Engineer: How does a helical binder grip loops that mix acidic side chains, exposed nonpolar groups and bare backbone? That is the problem posed by this site on a 2Fe-2S ferredoxin-type domain-containing protein from Gammaproteobacteria.

The target: MAKPVFAVRLADGREARFQHAGSLLESLESQDIHIEYQCREGYCGSCRMKLREGHVHYTTEPMAWIDDDEILPCCCIPVTPLLLQ

The starting minibinder, 93 residues long: SHHQEMERLRREARAMIEILQEQARDMRRRVLREGNPEGVRLAEELLRTLRRLRERLRRSEGGFRALIEAMKRAFLGFKRRQKAAMREHRARQ

Predicted structure:
Amino acid sequence: MAKPVFAVRLADGREARFQHAGSLLESLESQDIHIEYQCREGYCGSCRMKLREGHVHYTTEPMAWIDDDEILPCCCIPVTPLLLQ
Amino acid sequence: SHHQEMERLRREARAMIEILQEQARDMRRRVLREGNPEGVRLAEELLRTLRRLRERLRRSEGGFRALIEAMKRAFLGFKRRQKAAMREHRARQ
């Protein structure tokens, strides 16, 4: 059964695809796109990125403070194509 | 082993409390700059709670999973209240 595959574009022009993964962070790292992190549980905020376009679903409630235009890739997955800064 | 798992949980709890304290202090500075006294009160309440949890961690020889959960509950509760306080403050500006 096919799951949705979403394009994830970065501000520097790199593109990736989100496929079946536990988190956006895992998917991007598997495609050699480095994201800072410390905790992987959403409490440290080190993986914080700005979300320019798109929406995510949090599989784990983020503990760290995030503003409305930010996401924590370590604990979410996309539900649309994304444009990240 | 059991001892290795307990030491892992102790390290995790220590790392978590340090990070949460830093975020609480950053939020206190932010809401102080915004002139939001309710926001400052909430951040200071959280800092008091985190200091108590840090002291429990320092004295503990076990129960680290429970301490981690207490830290998580305290911070999640703070986030909900602080976001509400910031929304109300902005609505009055």

Analyst: It has to match charge, shape and hydrogen bonding together, here using helices 1 and 3. All the structures and binding outcomes we discuss are computational predictions, with no assay behind them.

Engineer: What is expected of Phe78→Trp, on binder helix 3, relative to the start?

Analyst: Binding is likely improved. Phe78 has no stable contact with the target, whereas the larger indole reaches target Trp65. That added packing probably outweighs the contact lost between binder Lys79 and target Ala64. This mutant becomes the working design.

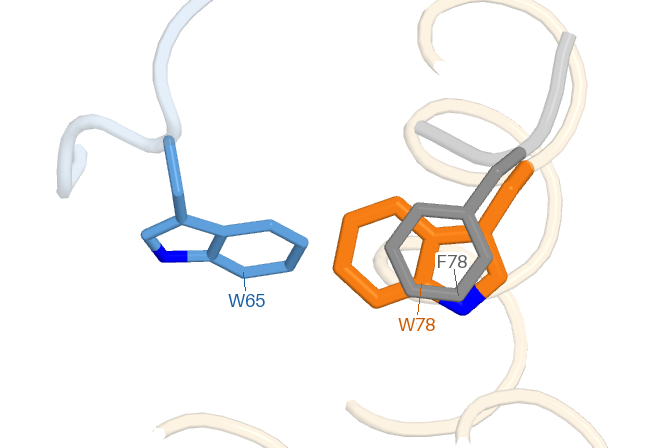
Phe78→Trp beside target Trp65, with the old side chain gray, the new one orange and target residues blue. The close-ups each come from a single predicted structure, whose polar contacts are dashed; the text goes by what most predictions agree on, which may be fewer bonds.

Engineer: Does Leu76→Phe, on the same helix, compromise recognition?

Analyst: No, predicted recognition is about the same. Leucine lies against target Glu61 and Met63, and the ring adds Pro62 without evident benefit. Leu76 stays.

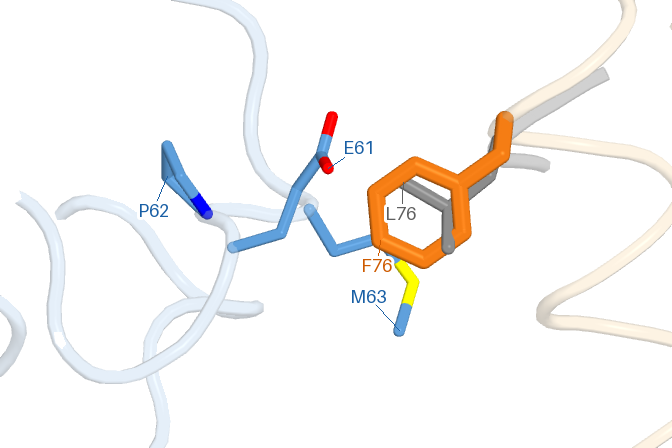
Leu76→Phe with target Glu61, Pro62 and Met63.

Engineer: Is neighbouring Phe75→Tyr a gain or a loss?

Analyst: A predicted loss. Both rings touch target Met63, and tyrosine adds a hydrogen bond to the target's Trp65 backbone. But binder Gln23 loses its own bond there and its contact with target Ala64, while gaining a bond to the target's Cys44 backbone. The hydroxyl may be displacing a better partner.

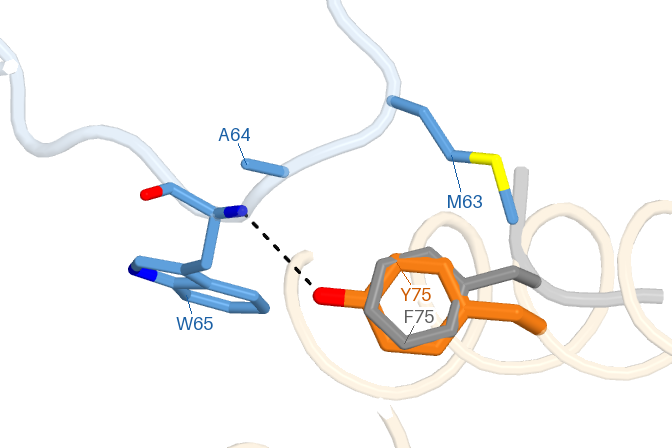
Phe75→Tyr with target Met63, Ala64 and Trp65.

Engineer: Is binding preserved with Arg30→Val + Lys83→Phe?

Analyst: No, it is predicted to fall sharply, and the binder cannot be placed reliably. Arg30, on helix 1, forms a salt bridge with target Asp67. Lys83, on helix 3, rests on target Trp65 and hydrogen-bonds to the Ile66 backbone. Nonpolar side chains can supply neither polar link, though each edit's share is unknown.

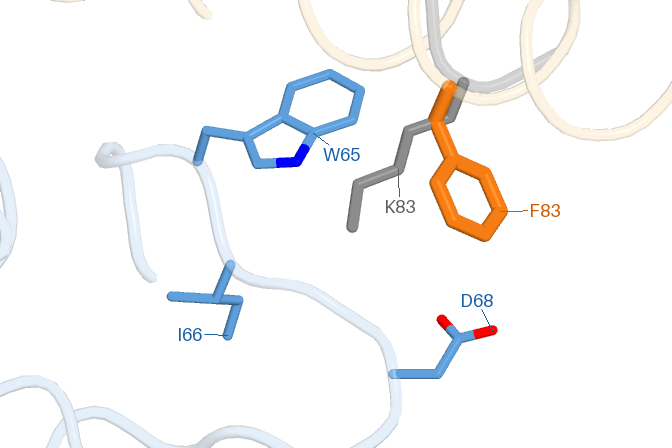
Lys83→Phe, laid onto the earlier design's pose, with target Trp65, Ile66 and Asp68.

Engineer: How should Phe75→Arg compare with the working design?

Analyst: Binding is likely impaired. The modelled complex is too uncertain to show new contacts, but a charged group plausibly fits poorly where phenylalanine covers target Met63.

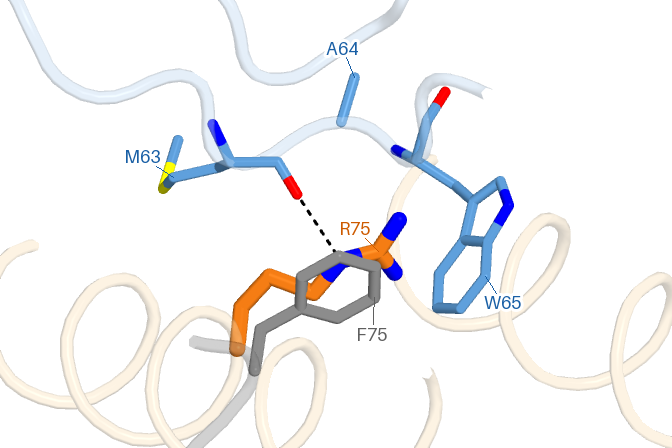
Phe75→Arg with target Met63, Ala64 and Trp65.

Engineer: Does Arg30→Lys compromise recognition?

Analyst: Yes, in the prediction it does. Lysine keeps the salt bridge to target Asp67, yet binder Lys83 loses its bond to the target's Ile66 backbone. Charge alone seems insufficient, and arginine's longer reach and broader hydrogen-bonding group may hold this end of the loop better.

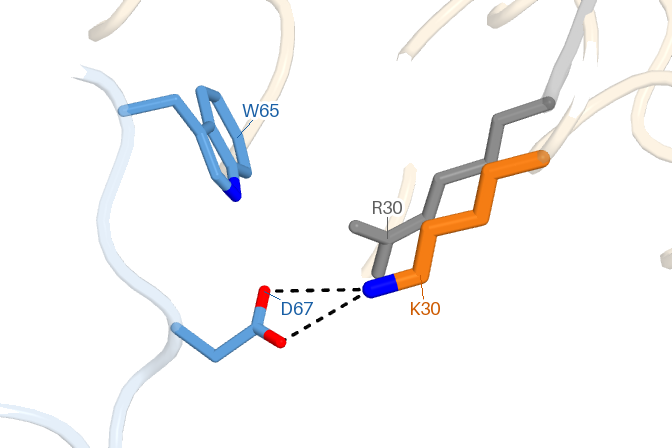
Arg30→Lys with target Trp65 and Asp67.

Engineer: Would you call Arg30→Asn a gain or a loss?

Analyst: A loss, as computed, with no dependable geometry to inspect. Asparagine is short and neutral, so it presumably cannot replace arginine's pairing with target Asp67.

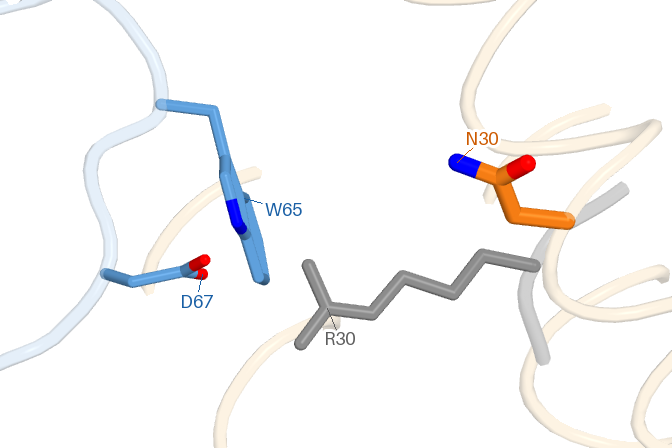
Arg30→Asn with target Trp65 and Asp67.

Engineer: Does binding hold with Met27→Ala, on helix 1?

Analyst: No, it is expected to weaken. Met27 lies against target Trp65, and a methyl group probably leaves that part of the ring uncovered, although the mutant's placement is uncertain.

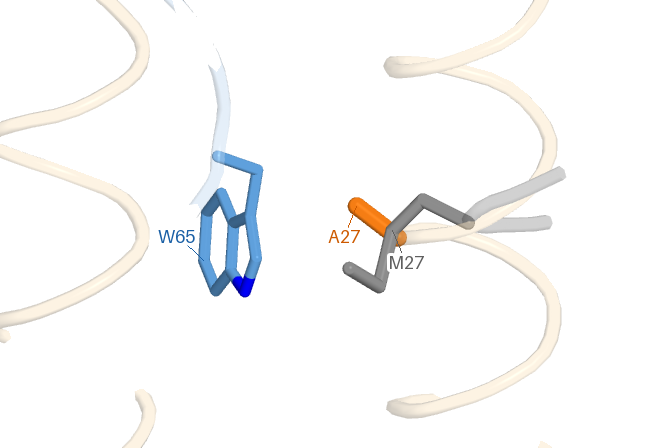
Met27→Ala with target Trp65.

Engineer: What is the expected outcome of Phe75→Met?

Analyst: Likely improved binding, and this mutant becomes the working design. Methionine keeps the contact with target Met63, while binder Lys79 regains contact with target Ala64 and loses its bond to the Met63 backbone. Given the tyrosine and arginine results, I infer that this position prefers a nonpolar side chain, and that a flexible one fits better than a ring.

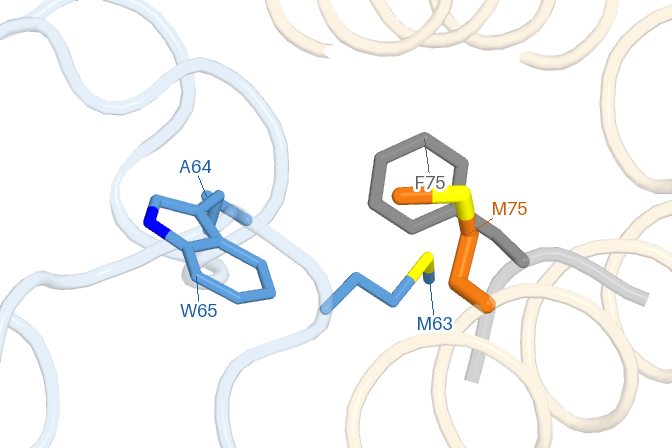
Phe75→Met with target Met63, Ala64 and Trp65.

Engineer: Does Gln23→Phe + Met27→Asp, both on helix 1, compromise recognition?

Analyst: Yes, predicted recognition suffers badly, and no trustworthy arrangement emerges. Gln23 hydrogen-bonds to the target backbone at Tyr43 and Trp65, which phenylalanine's side chain cannot do. Aspartate puts a charge where Met27 meets target Trp65. Either edit, or both, could be responsible.

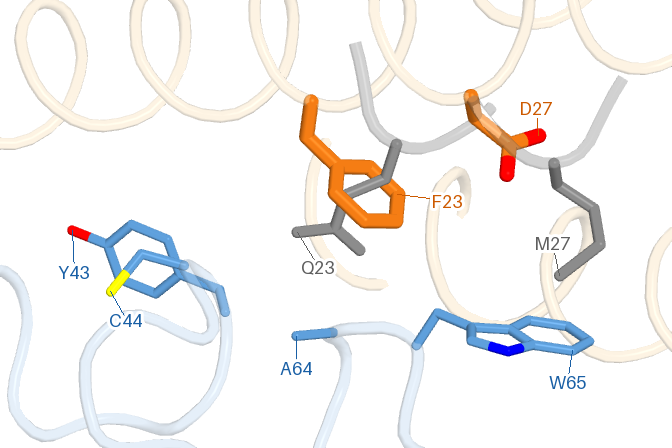
Gln23→Phe + Met27→Asp with target Tyr43, Cys44, Ala64 and Trp65.

Engineer: Is Gln23→Tyr + Met86→Trp a gain or a loss?

Analyst: A large predicted loss, with the binding geometry unresolved. Tyrosine replaces the amide that bridges two target loops, and tryptophan adds bulk where Met86, on helix 3, touches target Trp65. Both mutants with a ring at binder position 23 fare badly, which suggests the glutamine matters, but neither isolates it.

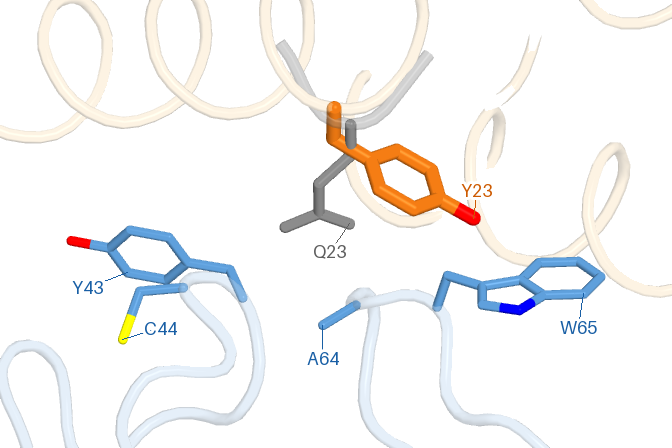
Gln23→Tyr, laid onto the earlier design's pose, with target Tyr43, Cys44, Ala64 and Trp65.

Engineer: Is binding preserved with Glu12→Gln + Leu76→Phe?

Analyst: Yes, predicted binding is essentially unchanged. Glu12, on helix 1, sits near the like charge of target Glu41, and glutamine offers it a hydrogen bond instead. Phe76 extends leucine's contact with target Glu61 to Pro62 and Met63. Both look helpful, so the contacts don't explain the tie. Neither edit is kept.

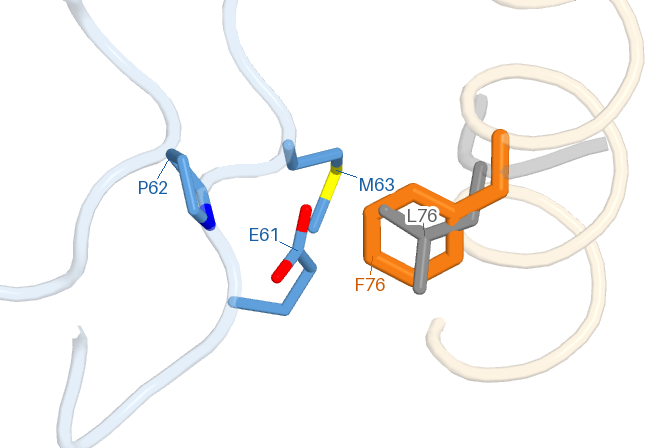
Leu76→Phe in the paired mutant, with target Glu61, Pro62 and Met63.

Engineer: What do you expect of Glu12→Met + Arg30→Tyr?

Analyst: Binding is likely impaired. Met12 trades the repulsion from target Glu41 for packing against it, but Tyr30 finds no lasting partner. Losing the salt bridge to target Asp67 is the probable cost, in line with the asparagine mutant.

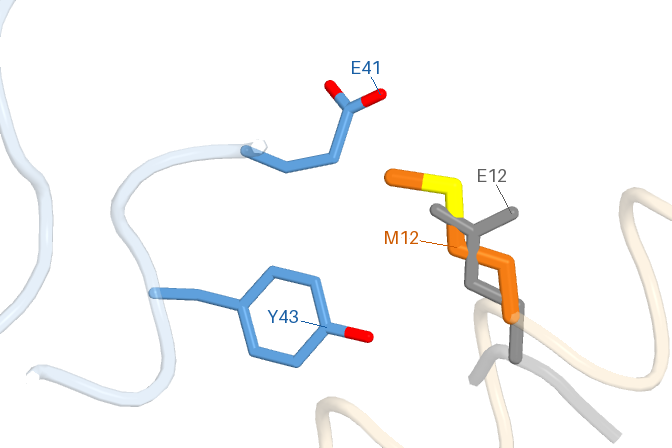
Glu12→Met with target Glu41 and Tyr43.

Engineer: Does Glu12→Lys + Lys72→Arg compromise recognition?

Analyst: No, it is predicted to improve, and both edits join the working design. Lys12 turns the repulsion from target Glu41 into a salt bridge. On helix 3, Arg72 keeps lysine's contact with target Met63 and adds a hydrogen bond to the Glu61 backbone. Both changes make chemical sense, but the credit belongs to the pair.

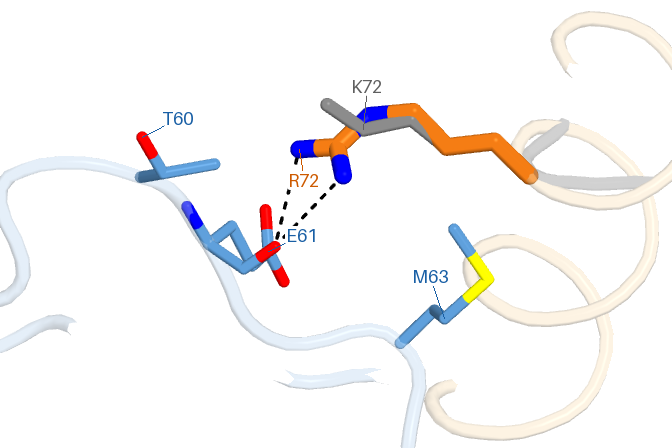
Lys72→Arg with target Thr60, Glu61 and Met63.

Engineer: Is Arg30→Tyr + Lys79→Leu a gain or a loss?

Analyst: The prediction points to a loss. Tyr30 again gives up the bridge to target Asp67. Leu79, on helix 3, still touches target Met63 and Trp65, but lacks the amine that bonds to the backbone of Pro62 and Ala64. Binder Arg72 also loses its bond to target Glu61. Any of these missing links may contribute.

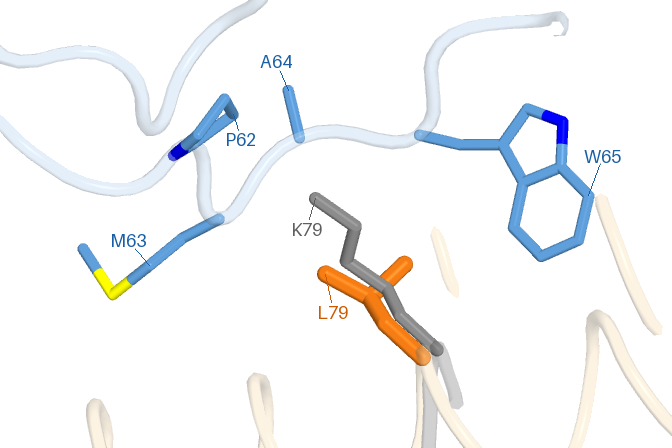
Lys79→Leu with target Pro62, Met63, Ala64 and Trp65.

Engineer: Is binding preserved with Lys83→Arg?

Analyst: Yes, essentially, as modelled. Either side chain lies along target Trp65 and bonds to the Ile66 backbone, so the two seem interchangeable here. Lys83 stays.

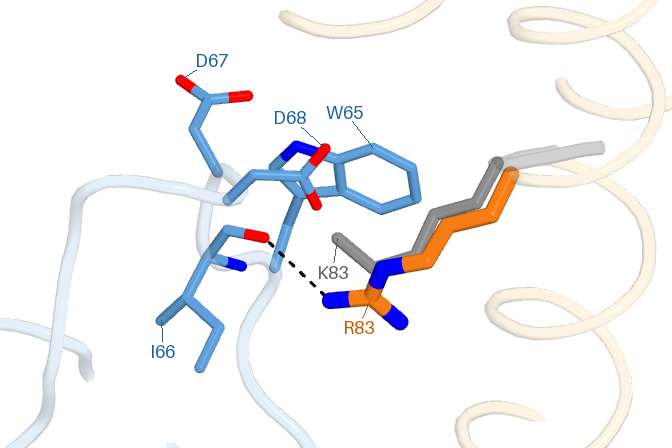
Lys83→Arg with target Trp65, Ile66, Asp67 and Asp68.

Engineer: Which design comes out best overall?

Analyst: The one carrying Glu12→Lys + Lys72→Arg + Phe75→Met + Phe78→Trp. Its predicted binding is far better than the start's, and its interface is modelled with confidence.

Its sequence: SHHQEMERLRRKARAMIEILQEQARDMRRRVLREGNPEGVRLAEELLRTLRRLRERLRRSEGGFRALIEAMRRAMLGWKRRQKAAMREHRARQ

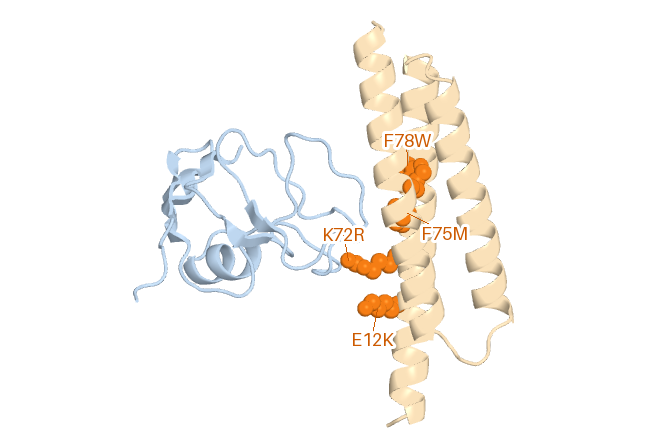
The final complex, with the target pale blue, the binder pale orange and side chains that differ from the start as orange spheres.

Engineer: So what does this target want from a binder?

Analyst: The predictions favor nonpolar cover for the target's Trp65 and Met63. Binder Met27, Trp78 and Met86 gather around the former and flexible Met75 meets the latter, while binder Met16 and Ile19 cover target Tyr43.

They also favor hydrogen bonds to the loop backbone, supplied by binder Gln23, Arg72, Lys79 and either lysine or arginine at 83. Positive side chains face the target's acids: binder Lys12 pairs with Glu41, Arg87 with Asp68, and Arg30 with Asp67, where even lysine falls short.

They argue against tyrosine or arginine at binder position 75, trimming Met27 and replacing Arg30. On the weaker evidence of paired edits, they also disfavor rings at 23 and leucine at 79. An added contact, as with phenylalanine at 76, does not by itself promise better predicted binding.